# An antibody Fv against a VOC domain-containing protein

The target is a VOC domain-containing protein from leotiomyceta: MVADFDQPAAKVISPLKLAHVVLRTNNFEPMVKYYKDFLGAHVIYENSFLAFMSYDDEHHRLAIAAVPGTKPKDVKTCGLEHTAFTFDSLHDLLLSYRQRKFKGIEPLWPVNHGPTTSIYYRDPDGNMIETQVDNFETAEEATSFMNSKYFAENPIGTDFDPEDLINRLNAGANEKDLKVRVEIGPRSMPDFD

The starting Fv, numbered sequentially along its heavy (H:) and light (L:) chains: VH: QVQLVESGGGVAQPGRSLRLSCAASGFSFFWSAMHWVRQAPGKGLEWVAGIGFGGAYEYYTDSVKGRFTISRDNSRSTLYLDINSLRAEDTAVYYCARPARSPGAYGFDLWGLGTLVTVSS VL: DIQVTQSPSSLSAFVGDRVTITCRASQGIGKYLNWYQQKPGRAPKLLISSANRLARGVPSRFTASGSGTHFTLTISSLQPEDFATYYCQQFYKSGSRAFGGGTKVDIK

In silico complex, binder last:
């Protein structure tokens, strides 16, 4: 047991989980309100420059920090491209989309990537957020799709209308069938600006 | 300004080869899929070939497979079509085209003016 | 291969007329169909993406509908600038981007 600390290994032991994300902002109050609404989160702790929030049994999943001198986001600099949150089912993904819509939060890009059905958003600072559900029951099935000619032809995905999926789900369509990506061949990467 | 400009057309004899070029400007060429569409005199549009963003995959209509090669030079923002073993039925105006980059849109929203290839003996 | 067939191949109409052009696919293609306008000596211009979505800058007198195998393009009140040839294009499944044969709309 003690010798394990002194032994080289081919692989570093992996972490158990991603604990939380911290967002630096110059736009504190709108960012806190946005993420409370976006995630259905509650504030664990808050002062004039720091807010800790959670939506599950973790003591915090997200922190917002108002750091003096923070500049507006520049999409061309290195950094975190987006955060992603998984839902249990397509139903819950679409329900959260409707609940956000009622709060005035509109999506940026609904897309079936193949492995996931995803809805992207942009927060008040311009950070990208992905909400998603897995389309396959196993990692092996997802990997098999990612190795297919269809994924090679279109590694981006096929856009969808969340309202169309909601209507079909309400009409009794099977969620598994709604998660099948329609293949359209090659496409360009969307430009959101 | 956003544009596509084709070149390399001309008159050629059957069995010869030509290279068509399409210079792109004003947009991120690397992230765009690109296509060639041709139109014979007095005829309709015919999709010829496509290439994925970055150059990942190449696609051809059946009538040109094995004779035509689509390629791209991302550093020069230039699309190519190499036309080998030219036939009389290859006589057409050749357009390069870009699929839309707006979410939910897939049609070709940007076209060049075309370059004429005439195959005659 | 997925084939798309347009009808009519040509028509004549007066300014102010309502026209409808039909595109049929050889198999179900969902809403994965585009419409283009082309004037003589010019490159095609995108009108409609994904069966019913107007492209940027296209006048509202153009409408389109359909899914599966049957698609229509309607011009509610023809204007002088609308006399052109119109093409549908499928983009369902990998590789193929087949165009319809075209519908020429002439002034009468």
């Amino acid at each position: 047991m003690v010798a394990d600390f002194d032994q080289p290994a081919a692989k570093v032991i992996s972490p158990l989980k991603l604990a939380h994300v911290v967002l630096r902002t110059n736009n504190f109050e709108p960012m806190v309100k946005y993420y409370k609404d976006f995630l259905g989160a509650h504030v664990i702790y808050e002062n004039s420059f720091l807010a800790f929030m959670s939506y599950d049994d973790e003591h915090h999943r997200l922190a917002i920090a108002a750091v003096p001198g923070t500049k507006p986001k520049d999409v061309k600099t290195c950094g975190l491209e987006h955060t992603a949150f998984t839902f249990d089912s397509l139903h819950d993904l679409l329900l959260s989309y409707r609940q956000r819509k009622f709060k005035g939060i509109e999506p940026l890009w609904p897309v079936n990537h193949g492995p996931t059905t995803s809805i992207y958003y942009r927060d008040p600072d311009g950070n990208m957020i992905e909400t998603q559900v897995d389309n396959f029951e196993t990692a092996e099935e997802a990997t098999s799709f990612m190795n297919s000619k269809y994924f090679a032809e279109n590694p981006i995905g096929t856009d969808f209308d969340p309202e169309d999926l909601i209507n079909r789900l309400n009409a009794g369509a099977n969620e598994k069938d709604l998660k099948v990506r329609v293949e359209i061949g090659p496409r360009s990467m969307p430009d959101f600006d | 300004q956003v544009q596509l400009v084709e070149s390399g057309g001309g008159v050629a004899q059957p069995g010869r080869s030509l290279r068509l070029s399409c210079a792109a400007s004003g947009f991120s060429f690397f992230w765009s899929a690109m296509h060639w569409v041709r139109q014979a005199p007095g005829k309709g549009l015919e999709w010829v070939a496509g290439i994925g963003f970055g150059g990942a995959y190449e696609y051809y209509t059946d009538s040109v497979k094995g004779r035509f090669t689509i390629s791209r030079d991302n550093s020069r923002s230039t699309l190519y079509l190499d036309i080998n073993s030219l036939r009389a039925e290859d006589t057409a105006v050749y357009y390069c085209a870009r699929p839309a980059r707006s979410p939910g849109a897939y049609g070709f929203d940007l076209w060049g003016l075309g370059t004429l290839v005439t195959v005659s003996s | 291969d997925i084939q798309v067939t347009q009808s009519p191949s040509s028509l004549s109409a007066f300014v102010g007329d309502r026209v409808t052009i039909t595109c049929r696919a050889s198999q179900g293609i969902g809403k994965y169909l585009n419409w283009y306008q082309q004037k003589p000596g010019r490159a095609p211009k995108l009108l409609i993406s994904s069966a019913n979505r107007l492209a940027r800058g296209v006048p509202s007198r153009f409408t389109a509908s359909g899914s599966g195998t049957h698609f229509t393009l309607t011009i509610s009140s023809l204007q002088p600038e609308d006399f052109a040839t119109y093409y549908c294009q499928q983009f369902y499944k990998s590789g193929s981007r087949a165009f319809g044969g075209g519908t020429k709309v002439d002034i009468k």

However plausible they look, the structures and binding effects described here are computed predictions, not measurements.

## The heavy-chain loops

Step 1 combines H:A33H with H:Y59F, and predicted affinity is about the same. In CDR-H1, histidine keeps alanine's contacts with the target's P186 and R187 and its backbone hydrogen bond to S188 (residues without a prefix are the target's). In CDR-H2, phenylalanine rests against E153 and P186 as tyrosine does, suggesting that the hydroxyl matters little. The starting design remains the parent sequence, the best so far and the basis for the next step.

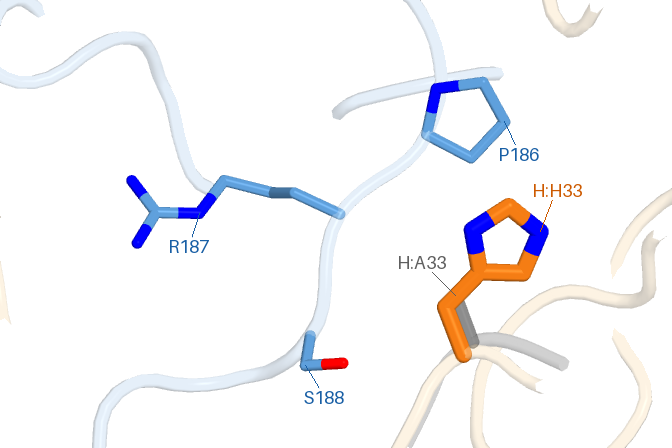
H:A33H beside P186, R187 and S188, with the old side chain in gray, the new one in orange and the target's residues in blue. Here and below, any dashes link polar atoms that lie close in one sampled model; some don't hold up in repeat predictions, and the text doesn't count them.

Step 2 brings H:Y57W, H:R101D and L:F91Y, which together are predicted to diminish binding. In CDR-H2, tryptophan trades tyrosine's contact with A152 for one with P186 and adds a hydrogen bond to E153. In CDR-H3, aspartate keeps the backbone bond to D191 but loses arginine's contact with S188 and hydrogen bond to the M189 backbone, and it puts a negative charge near the acidic D191. The CDR-L3 ring at L:91 stays against I184. Charge repulsion is a possible cost, but the three changes cannot be separated here. All are dropped.

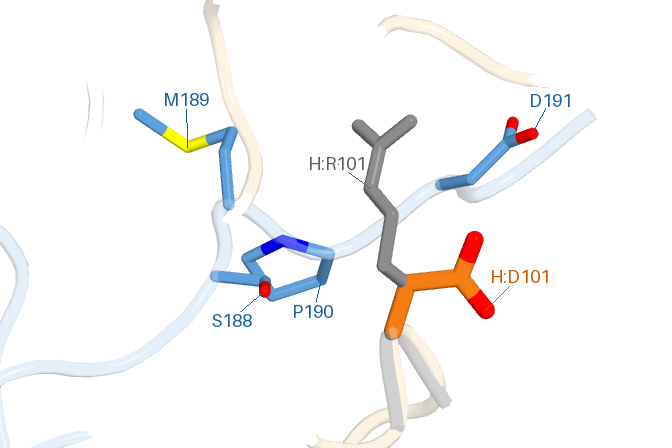
H:R101D with the target's S188, M189, P190 and D191.

Step 3 tests H:Y59N alone and leaves predicted affinity essentially level. Asparagine makes no lasting contact where tyrosine lies against E153 and P186, so the ring appears dispensable. A visible contact need not contribute much. The parent sequence stands.

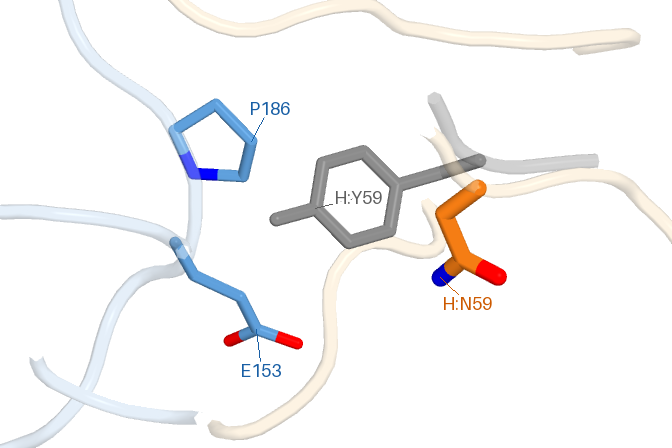
H:Y59N with the target's E153 and P186.

In step 4, H:F53R plus H:A56H gives what is expected to be a weaker binder. Both sit in CDR-H2. Phenylalanine lies on the nonpolar P155 and I156, whereas arginine only grazes I156, R187 and M189. Histidine loses alanine's faint contact with A152. Putting a charge on a hydrophobic patch is a plausible cause, though not an isolated one, and a new hydrogen bond from H:Y106 to R187 does not compensate. Neither change is kept.

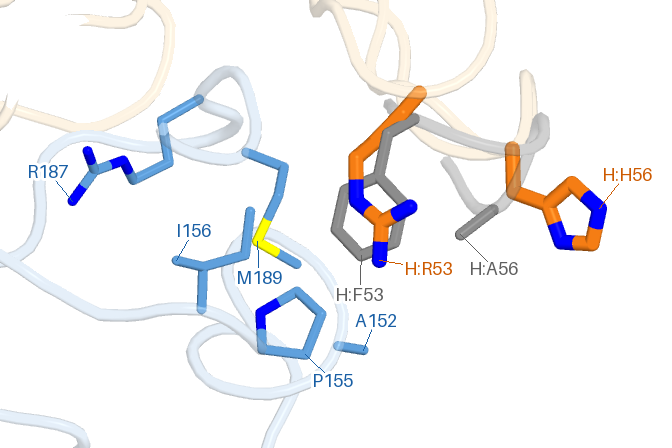
H:F53R and H:A56H among the target's A152, P155, I156, R187 and M189.

Step 5 pairs H:A56S with H:G104M, and the predicted effect is positive. Serine makes no persistent contact, giving up alanine's light touch on A152. In CDR-H3, methionine preserves glycine's backbone hydrogen bond to D159 and adds a side chain that lies against D159 and F160. A flexible, nonpolar chain suits an aromatic neighbour, making this the likelier source of the gain, although the changes are only tested together. Both enter the parent sequence.

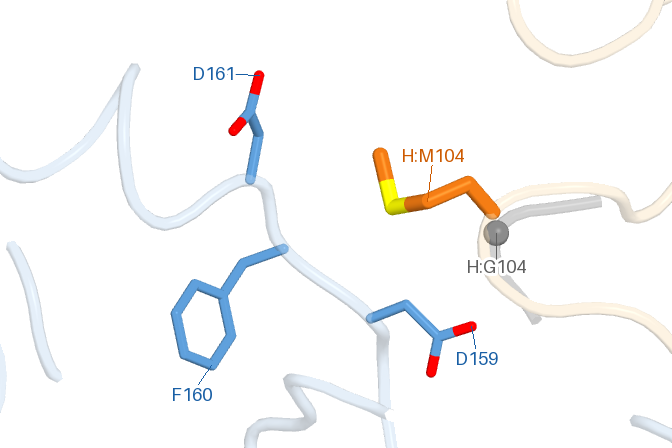
H:G104M with the target's D159, F160 and D161.

## Along the target's C-terminal loop

Step 6 introduces H:A33Q and L:Y92L, with no clear shift in predicted affinity. Glutamine retains the contacts with R187 and S188 and reaches P186, hydrogen bonding to its backbone. Meanwhile, L:R97 loses its own bond to that backbone. In CDR-L3, leucine merely brushes V182 and E183 where tyrosine sits firmly on V182. Gains and losses may cancel, and the parent sequence is retained.

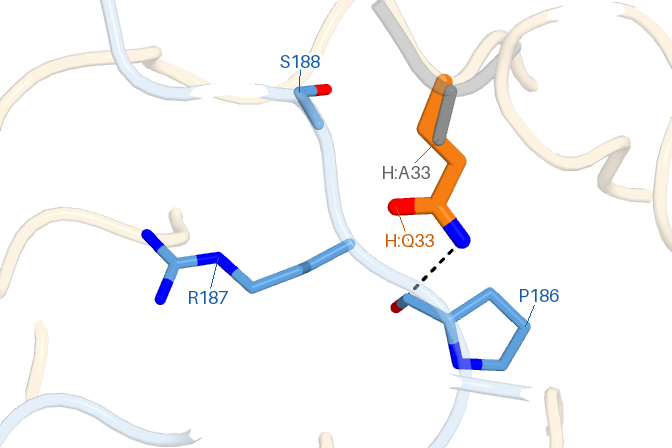
H:A33Q with the target's P186, R187 and S188.

For step 7, H:G52Y, the predicted effect is neutral. Glycine at this CDR-H2 position hardly reaches P186, while tyrosine contacts both P155 and P186, as aromatic rings often do with prolines. However, H:F53 loses P155, H:A33 loses R187 and H:R101 loses S188. The ring seems to displace existing contacts as it makes its own, and it is not adopted.

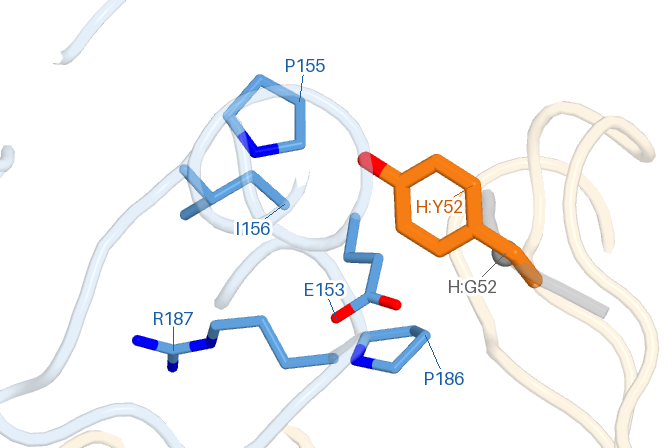
H:G52Y among the target's E153, P155, I156, P186 and R187.

Step 8, H:R101K, is expected to bind about as well as the parent sequence. Lysine keeps the positive charge, the contact with D191 and the hydrogen bonds to the M189 and D191 backbones. It lacks arginine's contacts with S188 and P190, which therefore appear to add little. Arginine stays.

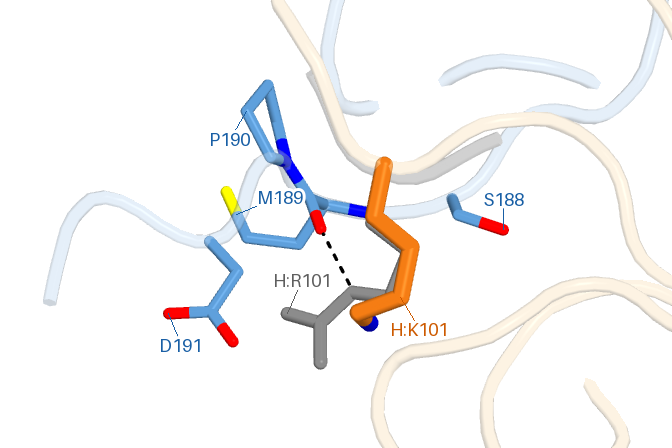
H:R101K with the target's S188, M189, P190 and D191.

Step 9 makes two CDR-L3 changes, L:S94H and L:R97V, and predicted affinity falls. Serine only skims I184 and G185 in the parent sequence, while histidine meets Y150 and forms a backbone bond with E183. Valine, short and nonpolar, cannot reproduce arginine's hydrogen bonds to the I184 and P186 backbones and makes no stable contact. That loss could explain the fall, but so could a poor fit of the larger histidine. Both changes are discarded.

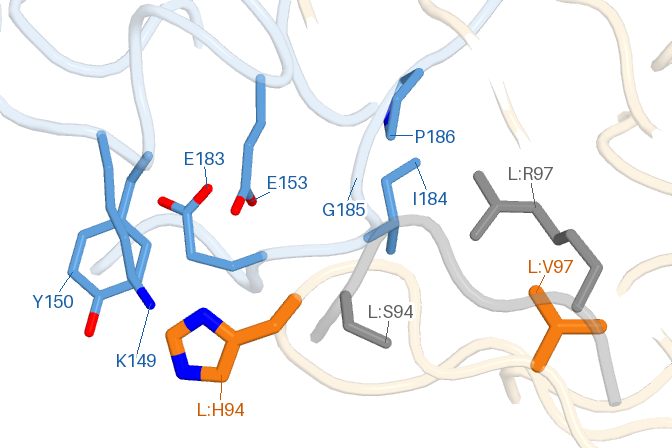
L:S94H and L:R97V with the target's K149, Y150, E153 and E183 to P186.

## CDR-H3 and the neighbouring loops

Step 10 combines H:Y59N, H:R101D and H:P103Y, and is predicted to boost binding. Asparagine keeps only a faint contact with E153. Aspartate again holds the backbone bond to D191 while shedding arginine's other contacts and placing like charges close together. At H:103 in CDR-H3, proline's contacts with W109 and F192 give way to a tyrosine that lies against P110, D159 and F160 and hydrogen bonds to the F160 backbone. Elsewhere, H:A33 regains P186 and H:P99 forms a backbone bond to S188.

Tyrosine, offering both a broad ring and a polar group, is the most plausible contributor, since H:Y59N was neutral in step 3, but it is not isolated. All three changes join the parent sequence, which shows that H:D101 is tolerated and cautions against blaming it alone for step 2.

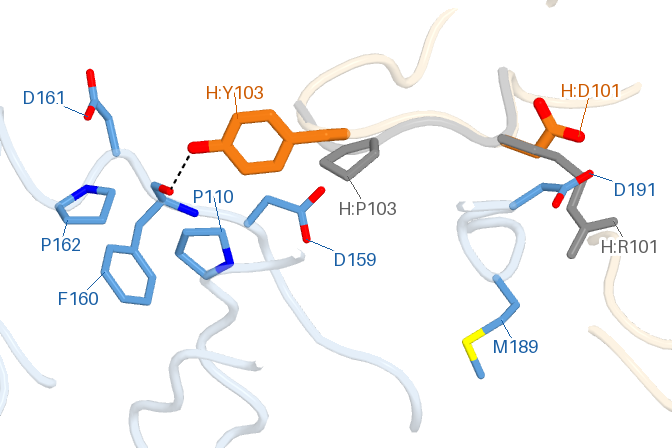
H:P103Y and H:R101D with the target's P110, D159 to P162, M189 and D191.

With H:S56F in step 11, predicted affinity holds steady. Serine lies at the fringe of A152 and P155, and phenylalanine finds no lasting partner, although the adjacent H:Y57 gains a hydrogen bond to E153. Extra hydrophobic surface presumably offers little unless the target buries it. Serine is kept.

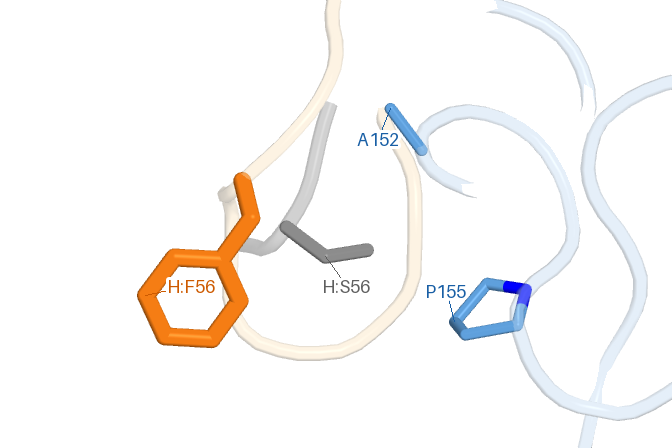
H:S56F with the target's A152 and P155.

Step 12 joins H:A33V, L:F91Y and L:R97G, and the predicted effect is negligible. Valine reproduces alanine's contacts with P186, R187 and S188, and tyrosine stays on I184 as phenylalanine does. Glycine removes arginine's hydrogen bonds to the I184 and P186 backbones. Elsewhere, H:Y57 shifts from A152 to P186, and H:P99 loses its bond to S188. The contacts do not explain why these losses cost so little, but L:R97 appears less essential than step 9 might suggest. None of the changes is carried forward.

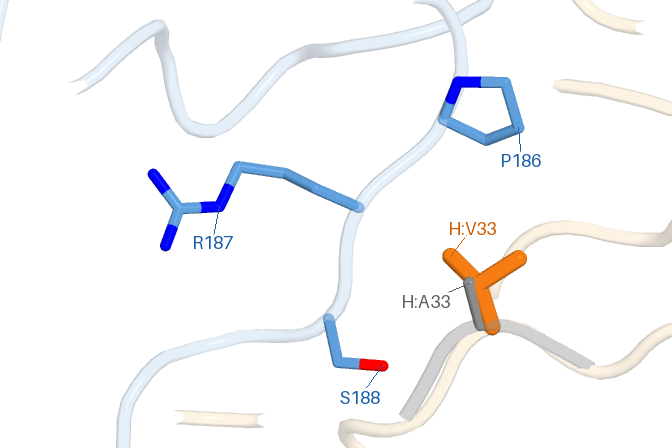
H:A33V with the target's P186, R187 and S188.

Step 13 is H:S102T, and predicted affinity scarcely moves. Both residues make only glancing contact with D159 and R187, so the added methyl group probably has nothing to press against at this CDR-H3 position. The parent sequence is unchanged.

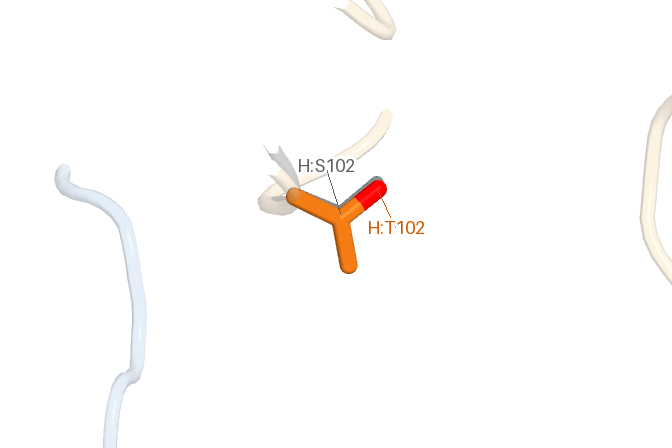
H:S102T, with no target residue close enough to be drawn.

In step 14, H:Y103R and L:Y32L together give a lower predicted affinity. Arginine abandons tyrosine's site on P110, D159 and F160, including the hydrogen bond, and instead contacts the target's L108 and W109, bonding to the L108 backbone. In CDR-L1, leucine preserves tyrosine's contacts with V182 and I184, though L:Y92 loses V182. The departure from F160 is the likelier cause and fits step 10, but the light chain may share the cost. Both tyrosines stay.

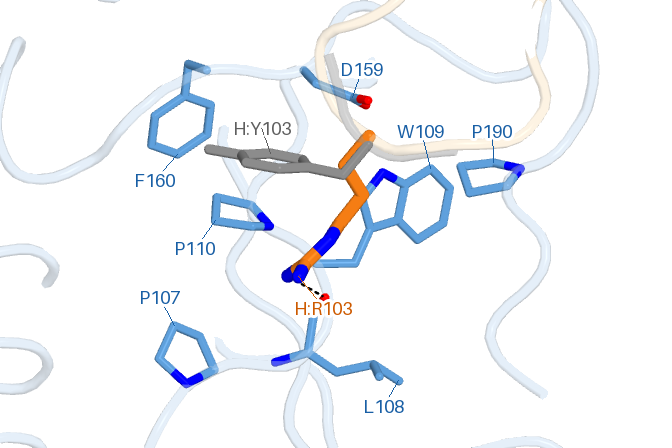
H:Y103R with the target's P107 to P110, D159, F160 and P190.

## The contacts with A152 and F160

Step 15 makes the single change H:Y57G, and predicted affinity rises. Tyrosine's side-chain contacts with A152 and E153 are replaced by a backbone-to-backbone hydrogen bond with A152. H:H35 now touches P186 and bonds to its backbone, and H:F53 reaches M189, while L:K93 loses its backbone bond to E183. Removing the ring may let CDR-H2 settle closer to the target, helped by glycine's conformational freedom. This also fits the unfavourable prediction for step 2, which included the bulkier H:W57. Glycine enters the parent sequence.

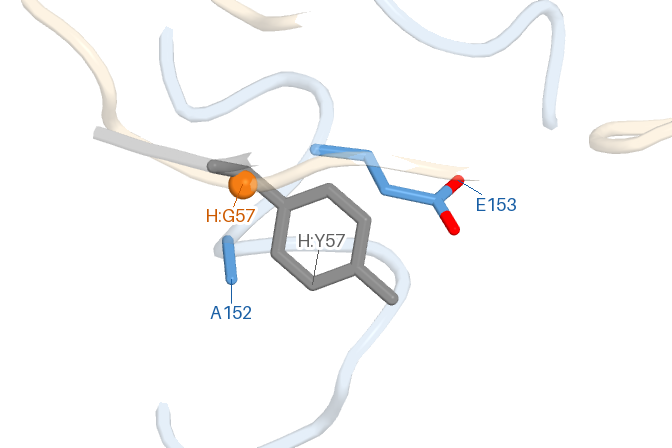
H:Y57G with the target's A152 and E153.

Step 16 tests H:M104H, and the predicted effect is strongly negative. Histidine keeps the backbone bond to D159 and lies against that residue, but loses methionine's contact with F160. Its neighbour H:Y103 also leaves D159 and F160, losing its hydrogen bond and moving to W109 and F192. A rigid, polar ring seems to fit poorly here and to disrupt both residues' hold on F160. Methionine is retained.

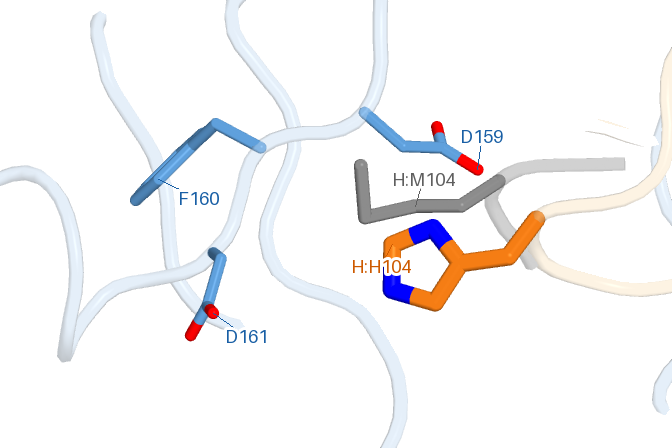
H:M104H with the target's D159, F160 and D161.

## The whole interface

The best design comes from step 15 and carries H:A56S, H:Y57G, H:Y59N, H:R101D, H:P103Y and H:G104M. It is expected to be a much stronger binder than the starting Fv, and its interface is modelled with confidence.

Its sequence is: VH: QVQLVESGGGVAQPGRSLRLSCAASGFSFFWSAMHWVRQAPGKGLEWVAGIGFGGSGENYTDSVKGRFTISRDNSRSTLYLDINSLRAEDTAVYYCARPADSYMAYGFDLWGLGTLVTVSS VL: DIQVTQSPSSLSAFVGDRVTITCRASQGIGKYLNWYQQKPGRAPKLLISSANRLARGVPSRFTASGSGTHFTLTISSLQPEDFATYYCQQFYKSGSRAFGGGTKVDIK

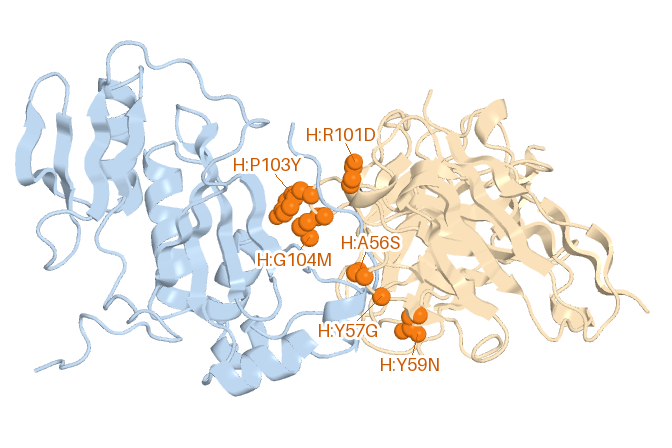
The final complex, with the target in pale blue, the binder in pale orange and the side chains that differ from the start as orange spheres.

The predictions favor, above all, a CDR-H3 that covers D159 and F160. That means a flexible, nonpolar methionine at H:104 and, on less direct evidence, a tyrosine at H:103 that touches P110 and bonds to the F160 backbone. Beside A152, they favor glycine at H:57, leaving room for a backbone hydrogen bond. Phenylalanine at H:53 appears well suited to P155 and I156.

Other contacts persist from the start. H:Y106 hydrogen bonds to D159 and lies against I184 and R187, H:W31 holds M189, and the aromatic L:Y32, L:F91 and L:Y92 cover V182 and I184. Their individual contributions are not established. The predictions tolerate several side chains at H:33, H:56, H:59 and H:101, and serine or threonine at H:102. At H:33 and H:101, this may be because backbone bonds survive the changes.

The clearest things to avoid are histidine at H:104 and a bulky ring at H:57. Arginine at H:53 or H:103 and the pairing of L:S94H with L:R97V are also disfavored, though only on the evidence of combined changes.